Nanobody mutations against a DUF7793 protein

A glutamate in the N-terminal loop of the target, a DUF7793 domain-containing protein from Saprospira, sat where the starting nanobody's CDR1 and CDR3 came together. All the structures and binding outcomes described here were predicted by computation, and none came from an assay.

Target sequence: MDELQKLGETQNSVFFLSVDGIIYIKTVNSMPLTKEVMQENFELVQKISLDLGRPLKVFAESSKMQRLNRCAREYMRSEEAKSYDQYVVGSALLTPNQLSKMLGNFIIGLRKQARPIKVFTNEVAALDWLKAL

Starting nanobody, numbered sequentially along the chain: QVQLQESGGGLVQPGGSLRLSCAASGLTSDRFEMSWYRQAPGKERELVATTISLLDNTQYADSVKGRFTISRDNAKNTVSLQMNSLKPEDTAVYYCNLEKFFRYGEIEYWGQGTQVTVSS

That glutamate, Glu3, made a hydrogen bond with the binder's Ser29 and a salt bridge with its Lys100. CDR3 ran along the target's loop, pairing backbone to backbone, while CDR2 reached across the following strand toward a helix bearing Asp51. Each design was made from and compared with the baseline, the best sequence up to that point.

Design 1. The predicted effect of K100R/F102N on binding was strongly unfavorable. The binder's Lys100 had paired with target Glu3, and its Phe102 had rested against target Met1 and Glu3. The mutant could not be placed reliably. Since arginine preserved the charge, the likelier culprit was the exchange of an aromatic ring for a small amide.

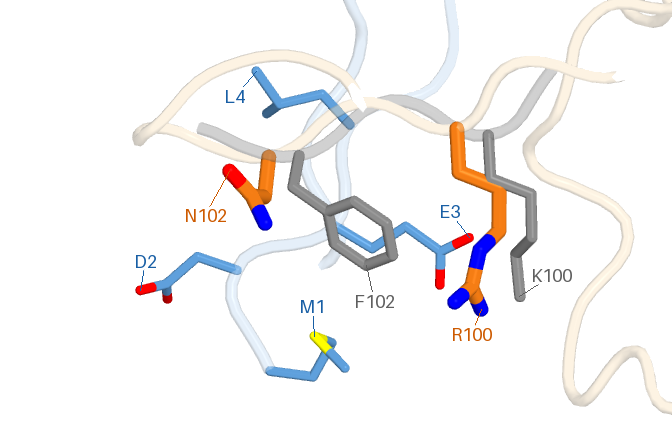
K100R/F102N beside target Met1 through Leu4, with old side chains in gray, new ones in orange and target residues in blue. Only one of the repeated predictions is pictured each time, with dashes for its possible hydrogen bonds; some don't hold up in repeat predictions, and the text doesn't count them.

Design 2. Following F101Y/F102Y, the modelled complex was about as stable as before. Binder Tyr101 kept the backbone hydrogen bond to target Leu4 and the packing against Leu4, Lys6 and Phe16, while binder Tyr102 still covered target Met1 and Glu3. Both sites seemed to accept a hydroxyl without profiting from it, and the baseline stayed.

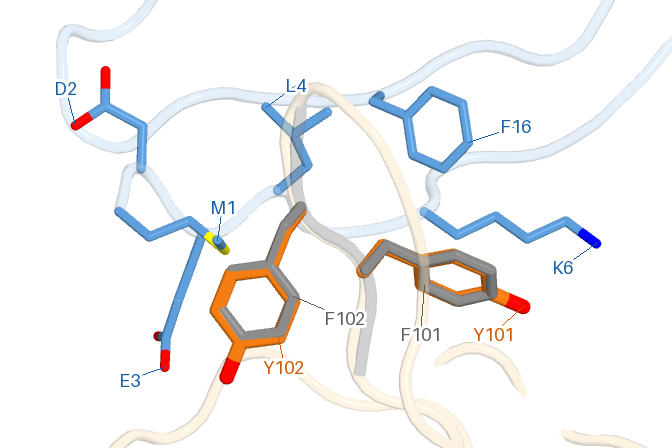
F101Y/F102Y with target Met1 through Leu4, Lys6 and Phe16.

Design 3. S53G/F102L gave a worse predicted binder. Glycine removed the hydroxyl through which binder Ser53 could bond to target Gln5, and leucine replaced the flat ring lying on target Met1 and Glu3. Either might have mattered, but there was no dependable model of the new contacts.

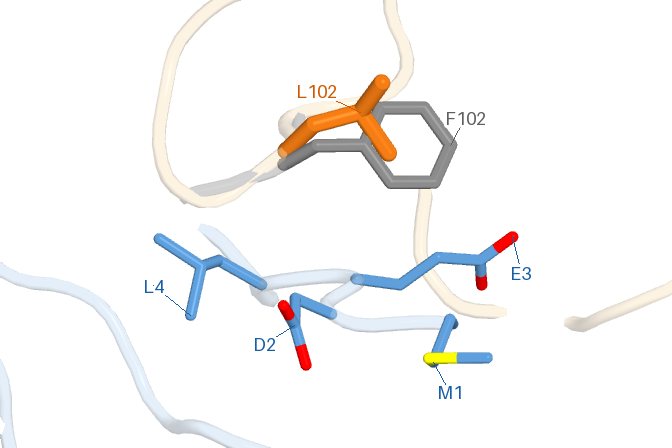
F102L beside target Met1, Asp2, Glu3 and Leu4.

Design 4. For S53R/K100R, the computed effect on binding was favorable. Binder Arg100 retained the salt bridge to target Glu3. The binder's Arg53 gave up serine's bond to target Gln5 and found no lasting partner, though its Leu55 gained contact with target Lys47. A guanidinium group may have suited the glutamate better than lysine's amine, but neither mutation was tested alone. Both entered the baseline, and the tolerance of Arg100 cast further suspicion on F102N in design 1.

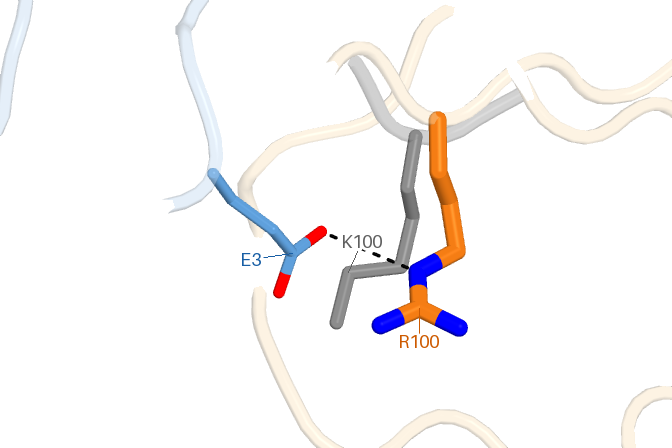
K100R next to target Glu3.

Design 5. With R31Y/F102K, the complex was predicted to be far less stable. Binder Arg31 had lain against target Glu3 and Val19 and donated a hydrogen bond to the backbone of Leu17. Binder Phe102 had covered target Met1 and Glu3, its backbone bonding to target Lys26. No reliable arrangement emerged; plausibly tyrosine could not reproduce arginine's bonding, nor lysine the ring's packing.

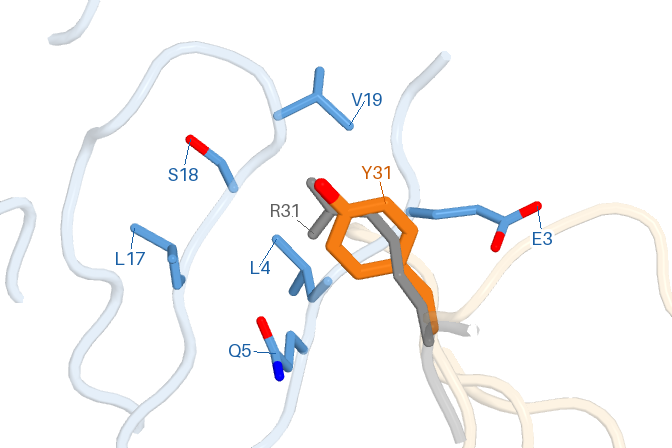
R31Y among target Glu3, Gln5, Leu17 and Val19.

Design 6. R100N/F102Y made a much worse binder in the prediction, with no trustworthy placement on the target. The binder's Arg100 had paired with target Glu3, beside the Phe102 ring. Because Tyr102 had been tolerated in design 2, the loss probably came from asparagine, which is short, neutral and unable to form that salt bridge.

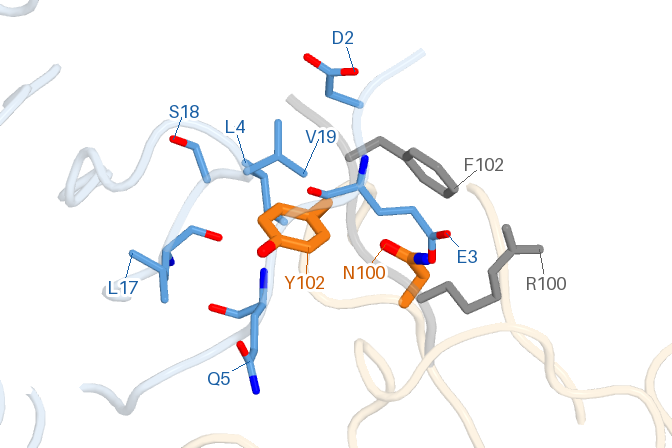
R100N/F102Y laid onto the earlier design's pose, with target Asp2 through Gln5 and Leu17 through Val19.

Design 7. The modelled effect of R31K/F101K on binding was very unfavorable. Binder Lys31 touched target Glu3 and Gln5 but lost arginine's Val19 contact and its bond to the Leu17 backbone. Binder Lys101 held on to target Leu4 and Phe16 but no longer packed against Lys6, which may have repelled it. Positive charge alone did not reproduce the contacts of Arg31.

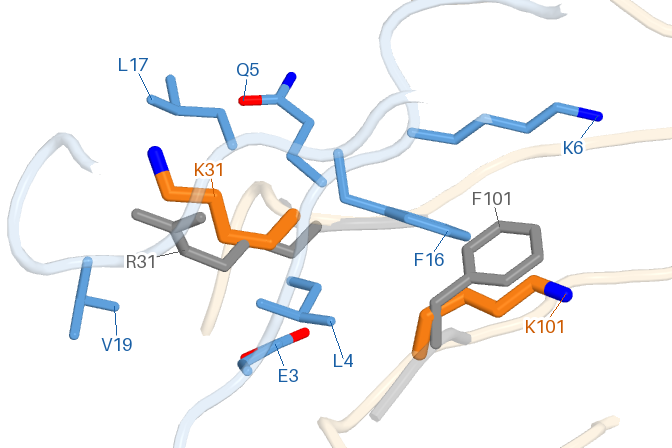
R31K/F101K with target Glu3 through Lys6, Phe16, Leu17 and Val19.

Design 8. After R31N/L55E, the computed complex was much less stable. Binder Asn31 reached target Glu3 and Gln5, but neither Leu17 nor Val19. The binder's Leu55 had nestled against target Leu7, Lys47 and Asp51, whereas glutamate only grazed Lys47. A carboxylate was presumably unwelcome between a leucine and an aspartate.

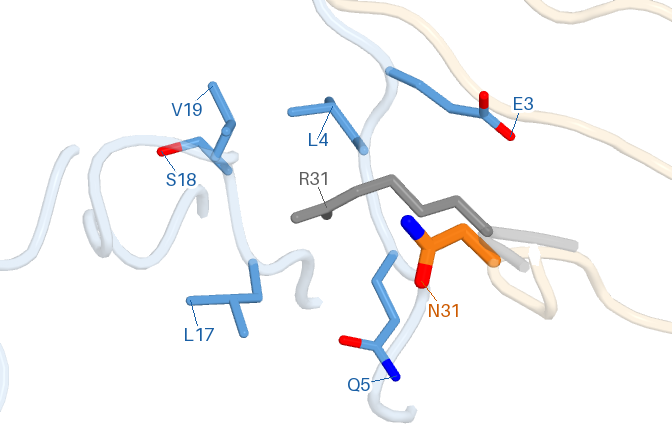
R31N with target Glu3 through Gln5 and Leu17 through Val19.

Design 9. R31Y/R100V yielded a far worse predicted binder. Both binder arginines had contacted target Glu3, Arg31 by packing and Arg100 through a salt bridge, and Arg31 had also reached target Leu17 and Val19. The new contacts could not be established, but stripping positive charge from around an acidic loop was a reasonable explanation.

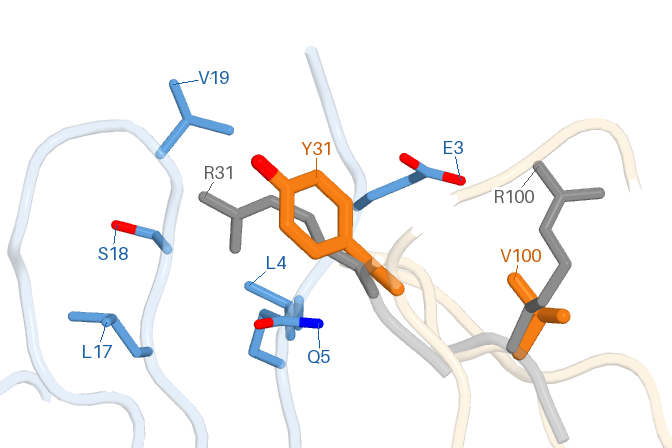
R31Y/R100V near target Glu3, Gln5, Leu17 and Val19.

Design 10. The expected effect of L54P/F101Y on binding was essentially nil. Binder Pro54 kept leucine's contact with target Leu7 and dropped the one with Gln5, while binder Tyr101 again reproduced the phenylalanine's contacts. Packing on Gln5 from this position appeared dispensable, and neither mutation was carried forward.

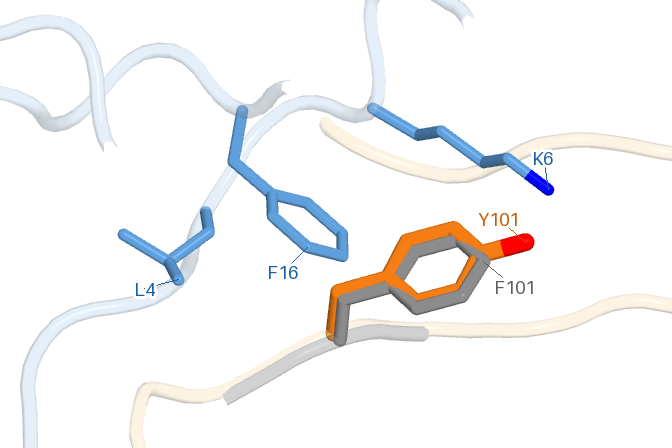
F101Y with target Leu4, Lys6 and Phe16.

Design 11. Following F32A/F101Y, the predicted complex was more stable, and the pair joined the baseline. Binder Phe32 had held no consistent contact in the previous baseline, and alanine merely brushed target Glu3. The binder's Tyr101 kept the existing contacts, while its Arg100 added packing against Glu3. Since F101Y had twice appeared in neutral designs, removing the bulky Phe32 may have let the loops settle, though the contacts explained the gain only in part.

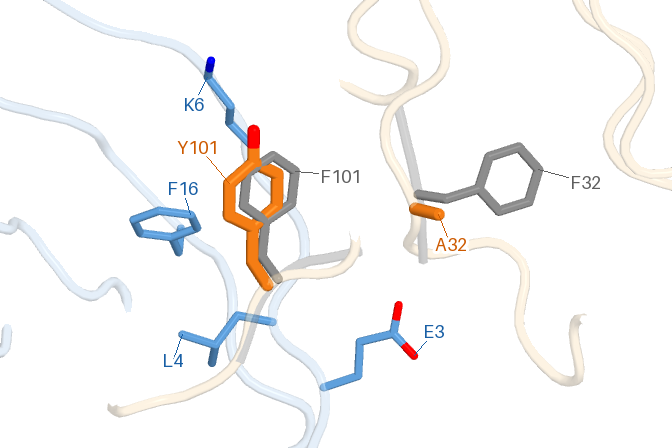
F32A/F101Y with target Glu3, Leu4, Lys6 and Phe16.

Design 12. E33Y/F102V produced a much poorer binder by computation, and its position on the target was uncertain. Tyrosine removed the charge with which binder Glu33 had paired with target Lys6. Valine, small and branched, probably could not span target Met1, Asp2 and Glu3 as the binder's Phe102 had.

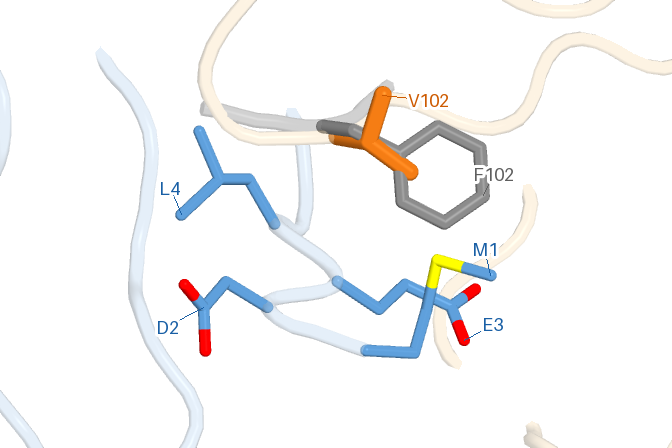
F102V beside target Met1 through Leu4.

Design 13. For S29D/F102Y, the predicted effect on binding was unfavorable. Binder Ser29 had hydrogen-bonded to target Glu3, and aspartate instead put a negative charge beside it. Binder Tyr102 kept target Met1 and Glu3 but lost Asp2. Elsewhere, the binder's Arg31 let go of target Leu4 and Leu17, and its Leu55 left target Lys47. Repulsion between the carboxylates was the likeliest cause.

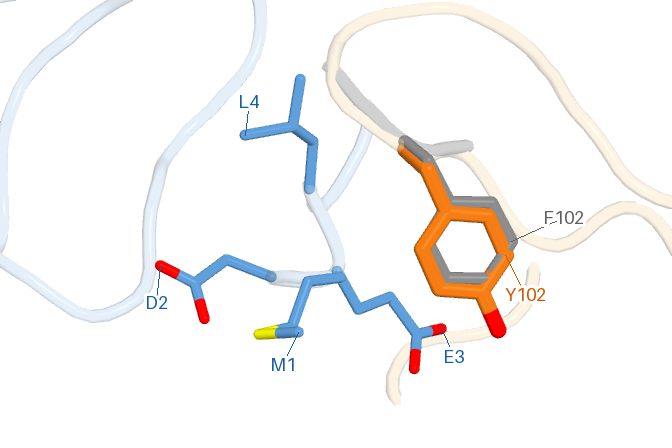
F102Y with target Met1, Asp2, Glu3 and Leu4.

Design 14. With S29R/R31D, the modelled complex was less stable. Binder Arg29 leaned on target Glu3 without serine's hydrogen bond. Binder Asp31 kept only target Gln5, losing Glu3, Leu4, Val19 and the bond to the Leu17 backbone. An arginine placed earlier in CDR1 apparently could not stand in for Arg31.

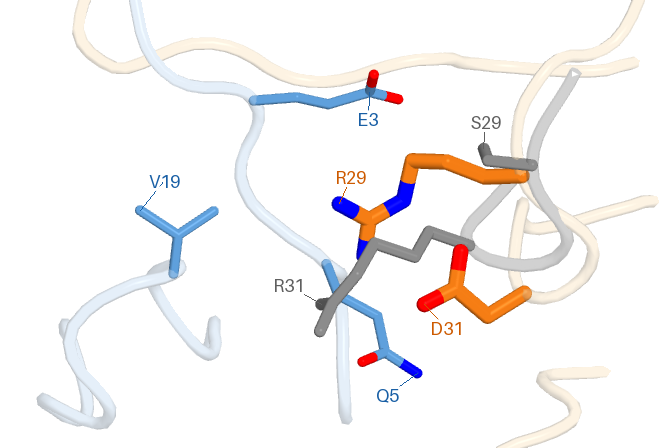
S29R/R31D with target Glu3, Gln5 and Val19, the old binder laid onto the new pose.

Design 15. D30N/T58R gave a far better predicted binder and became the baseline. Binder Thr58 had made no stable contact, but arginine reached target Glu9, forming a salt bridge and a hydrogen bond to its backbone. The interface also shifted: binder Arg31 bonded to the target's Ser18 backbone, binder Arg53 paired with target Asp51, and binder Leu54 met target Leu44. In exchange, the binder's Arg31, Glu33 and Leu55 lost their interactions with target Leu4, Lys6 and Lys47, respectively. Binder position 30 had no steady partner before or after, so Arg58 was the more evident contributor, although removing a negative charge near an acidic site could also have helped.

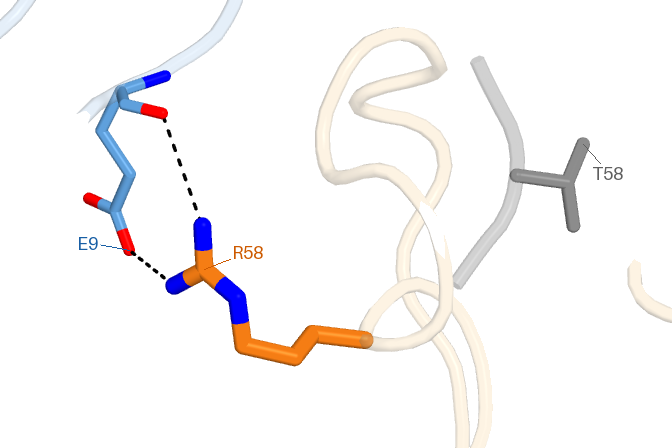
T58R with target Glu9, the old binder laid onto the new pose.

Design 16. The computed effect of L55E/F102L on binding was unfavorable. Binder Leu55 had by then moved onto target Gly8 and Glu9, and glutamate abandoned both, only skimming Lys47. Binder Leu102 still touched target Met1 and Glu3. Among other shifts, the binder's Leu54 traded target Leu44 for Asp51, and its Arg31 lost target Ser18, although its Glu33 regained the salt bridge to target Lys6. An acid at position 55 again seemed a poor substitute for leucine.

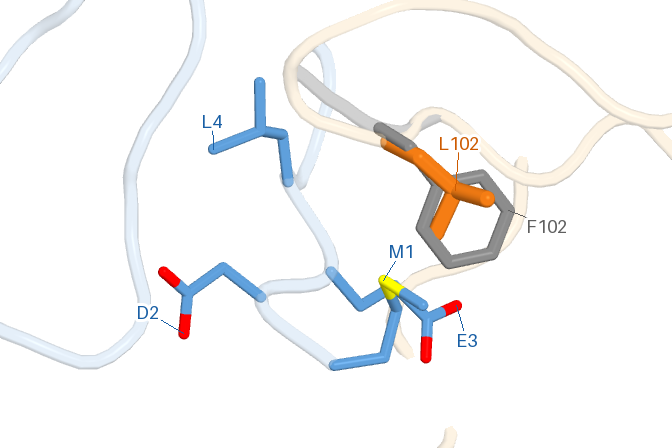
F102L alongside target Met1 through Leu4.

Design 17. After D56N/R58N, the complex was predicted to be less stable. Binder Asp56 had formed a salt bridge with target Lys47, and binder Arg58 had held target Glu9; neither asparagine found a lasting partner. The binder's Leu54 slipped off target Leu44, and its Leu55 returned to target Lys47 and Asp51. The charged pairs had probably helped position CDR2, though their shares could not be separated.

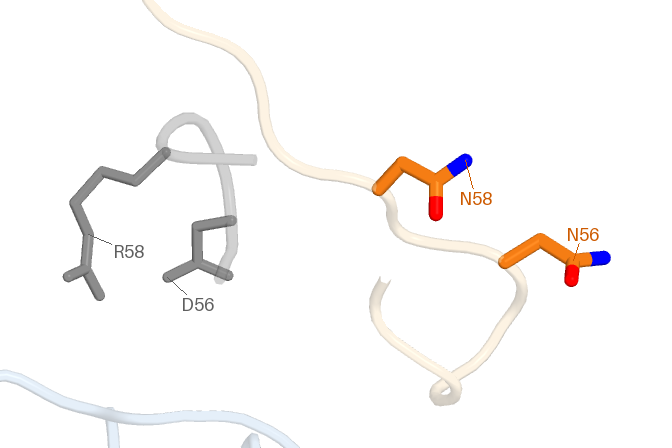
D56N/R58N, with the old binder laid onto the new pose and no target residue near enough to be drawn.

Design 18. E33I/F102I made a far worse binder in the model. Binder Glu33 had only grazed target Gln5 and Lys6, and isoleucine still grazed Lys6. The larger change was at binder position 102, where packing on target Met1 and Glu3 gave way to glancing contacts with Asp2 and Leu4. Binder Arg100 also stopped packing against Glu3, suggesting that the ring had supported this part of CDR3.

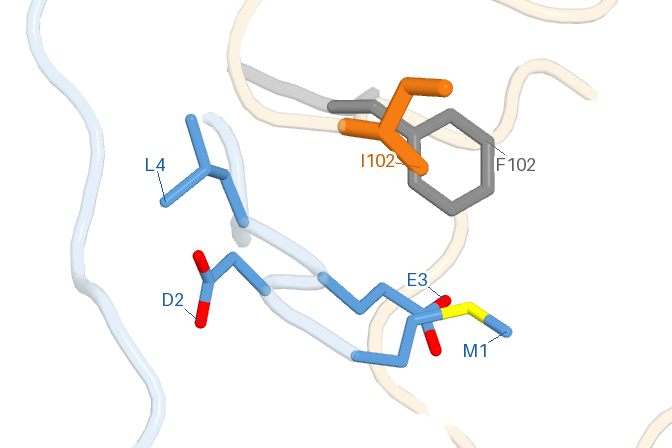
F102I beside target Met1, Asp2, Glu3 and Leu4.

The best overall was design 15, which carried D30N/F32A/S53R/T58R/K100R/F101Y and was predicted to bind far better than the starting nanobody, through a confidently modelled interface.

Final sequence: QVQLQESGGGLVQPGGSLRLSCAASGLTSNRAEMSWYRQAPGKERELVATTIRLLDNRQYADSVKGRFTISRDNAKNTVSLQMNSLKPEDTAVYYCNLERYFRYGEIEYWGQGTQVTVSS

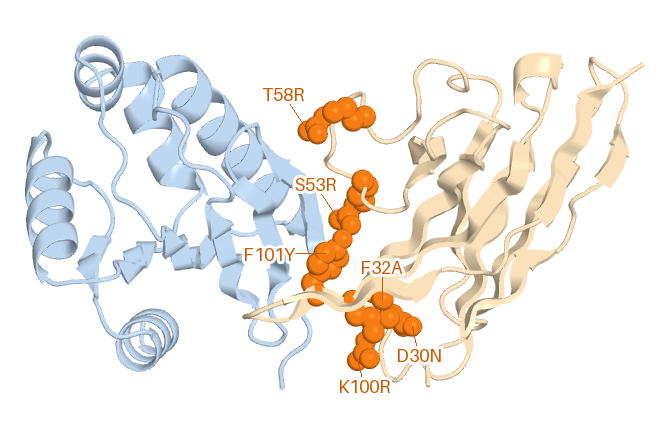
The whole final complex, with the target in pale blue, the binder in pale orange and side chains that differ from the start as orange spheres.

The predictions favored a binder that surrounded target Glu3 with a small hydrogen-bond donor at position 29 and arginines at 31 and 100, with Arg31 also reaching the backbone of target Leu17 and Ser18. In CDR3 they favored two aromatic rings: phenylalanine or tyrosine at 101 against target Leu4, Lys6 and Phe16, and phenylalanine, or possibly tyrosine, at 102 over target Met1 and Glu3. The binder's Arg103 paired with target Glu61 and Glu123, and its Tyr104 bonded to Glu123, though neither was varied.

In CDR2, the favored arrangement laid hydrophobic side chains at 52, 54 and 55 along the target's strand and helix, flanked by complementary charges: binder Arg53, Asp56 and Arg58 opposite target Asp51, Lys47 and Glu9. Mutations always came in pairs, so preferences at single positions remained inferences. With that caution, the predictions argued against acids at binder positions 29 and 55, any replacement tried for Arg31, neutral residues at 100, non-aromatic residues at 101 or 102, and removing the charges at 56 and 58 together.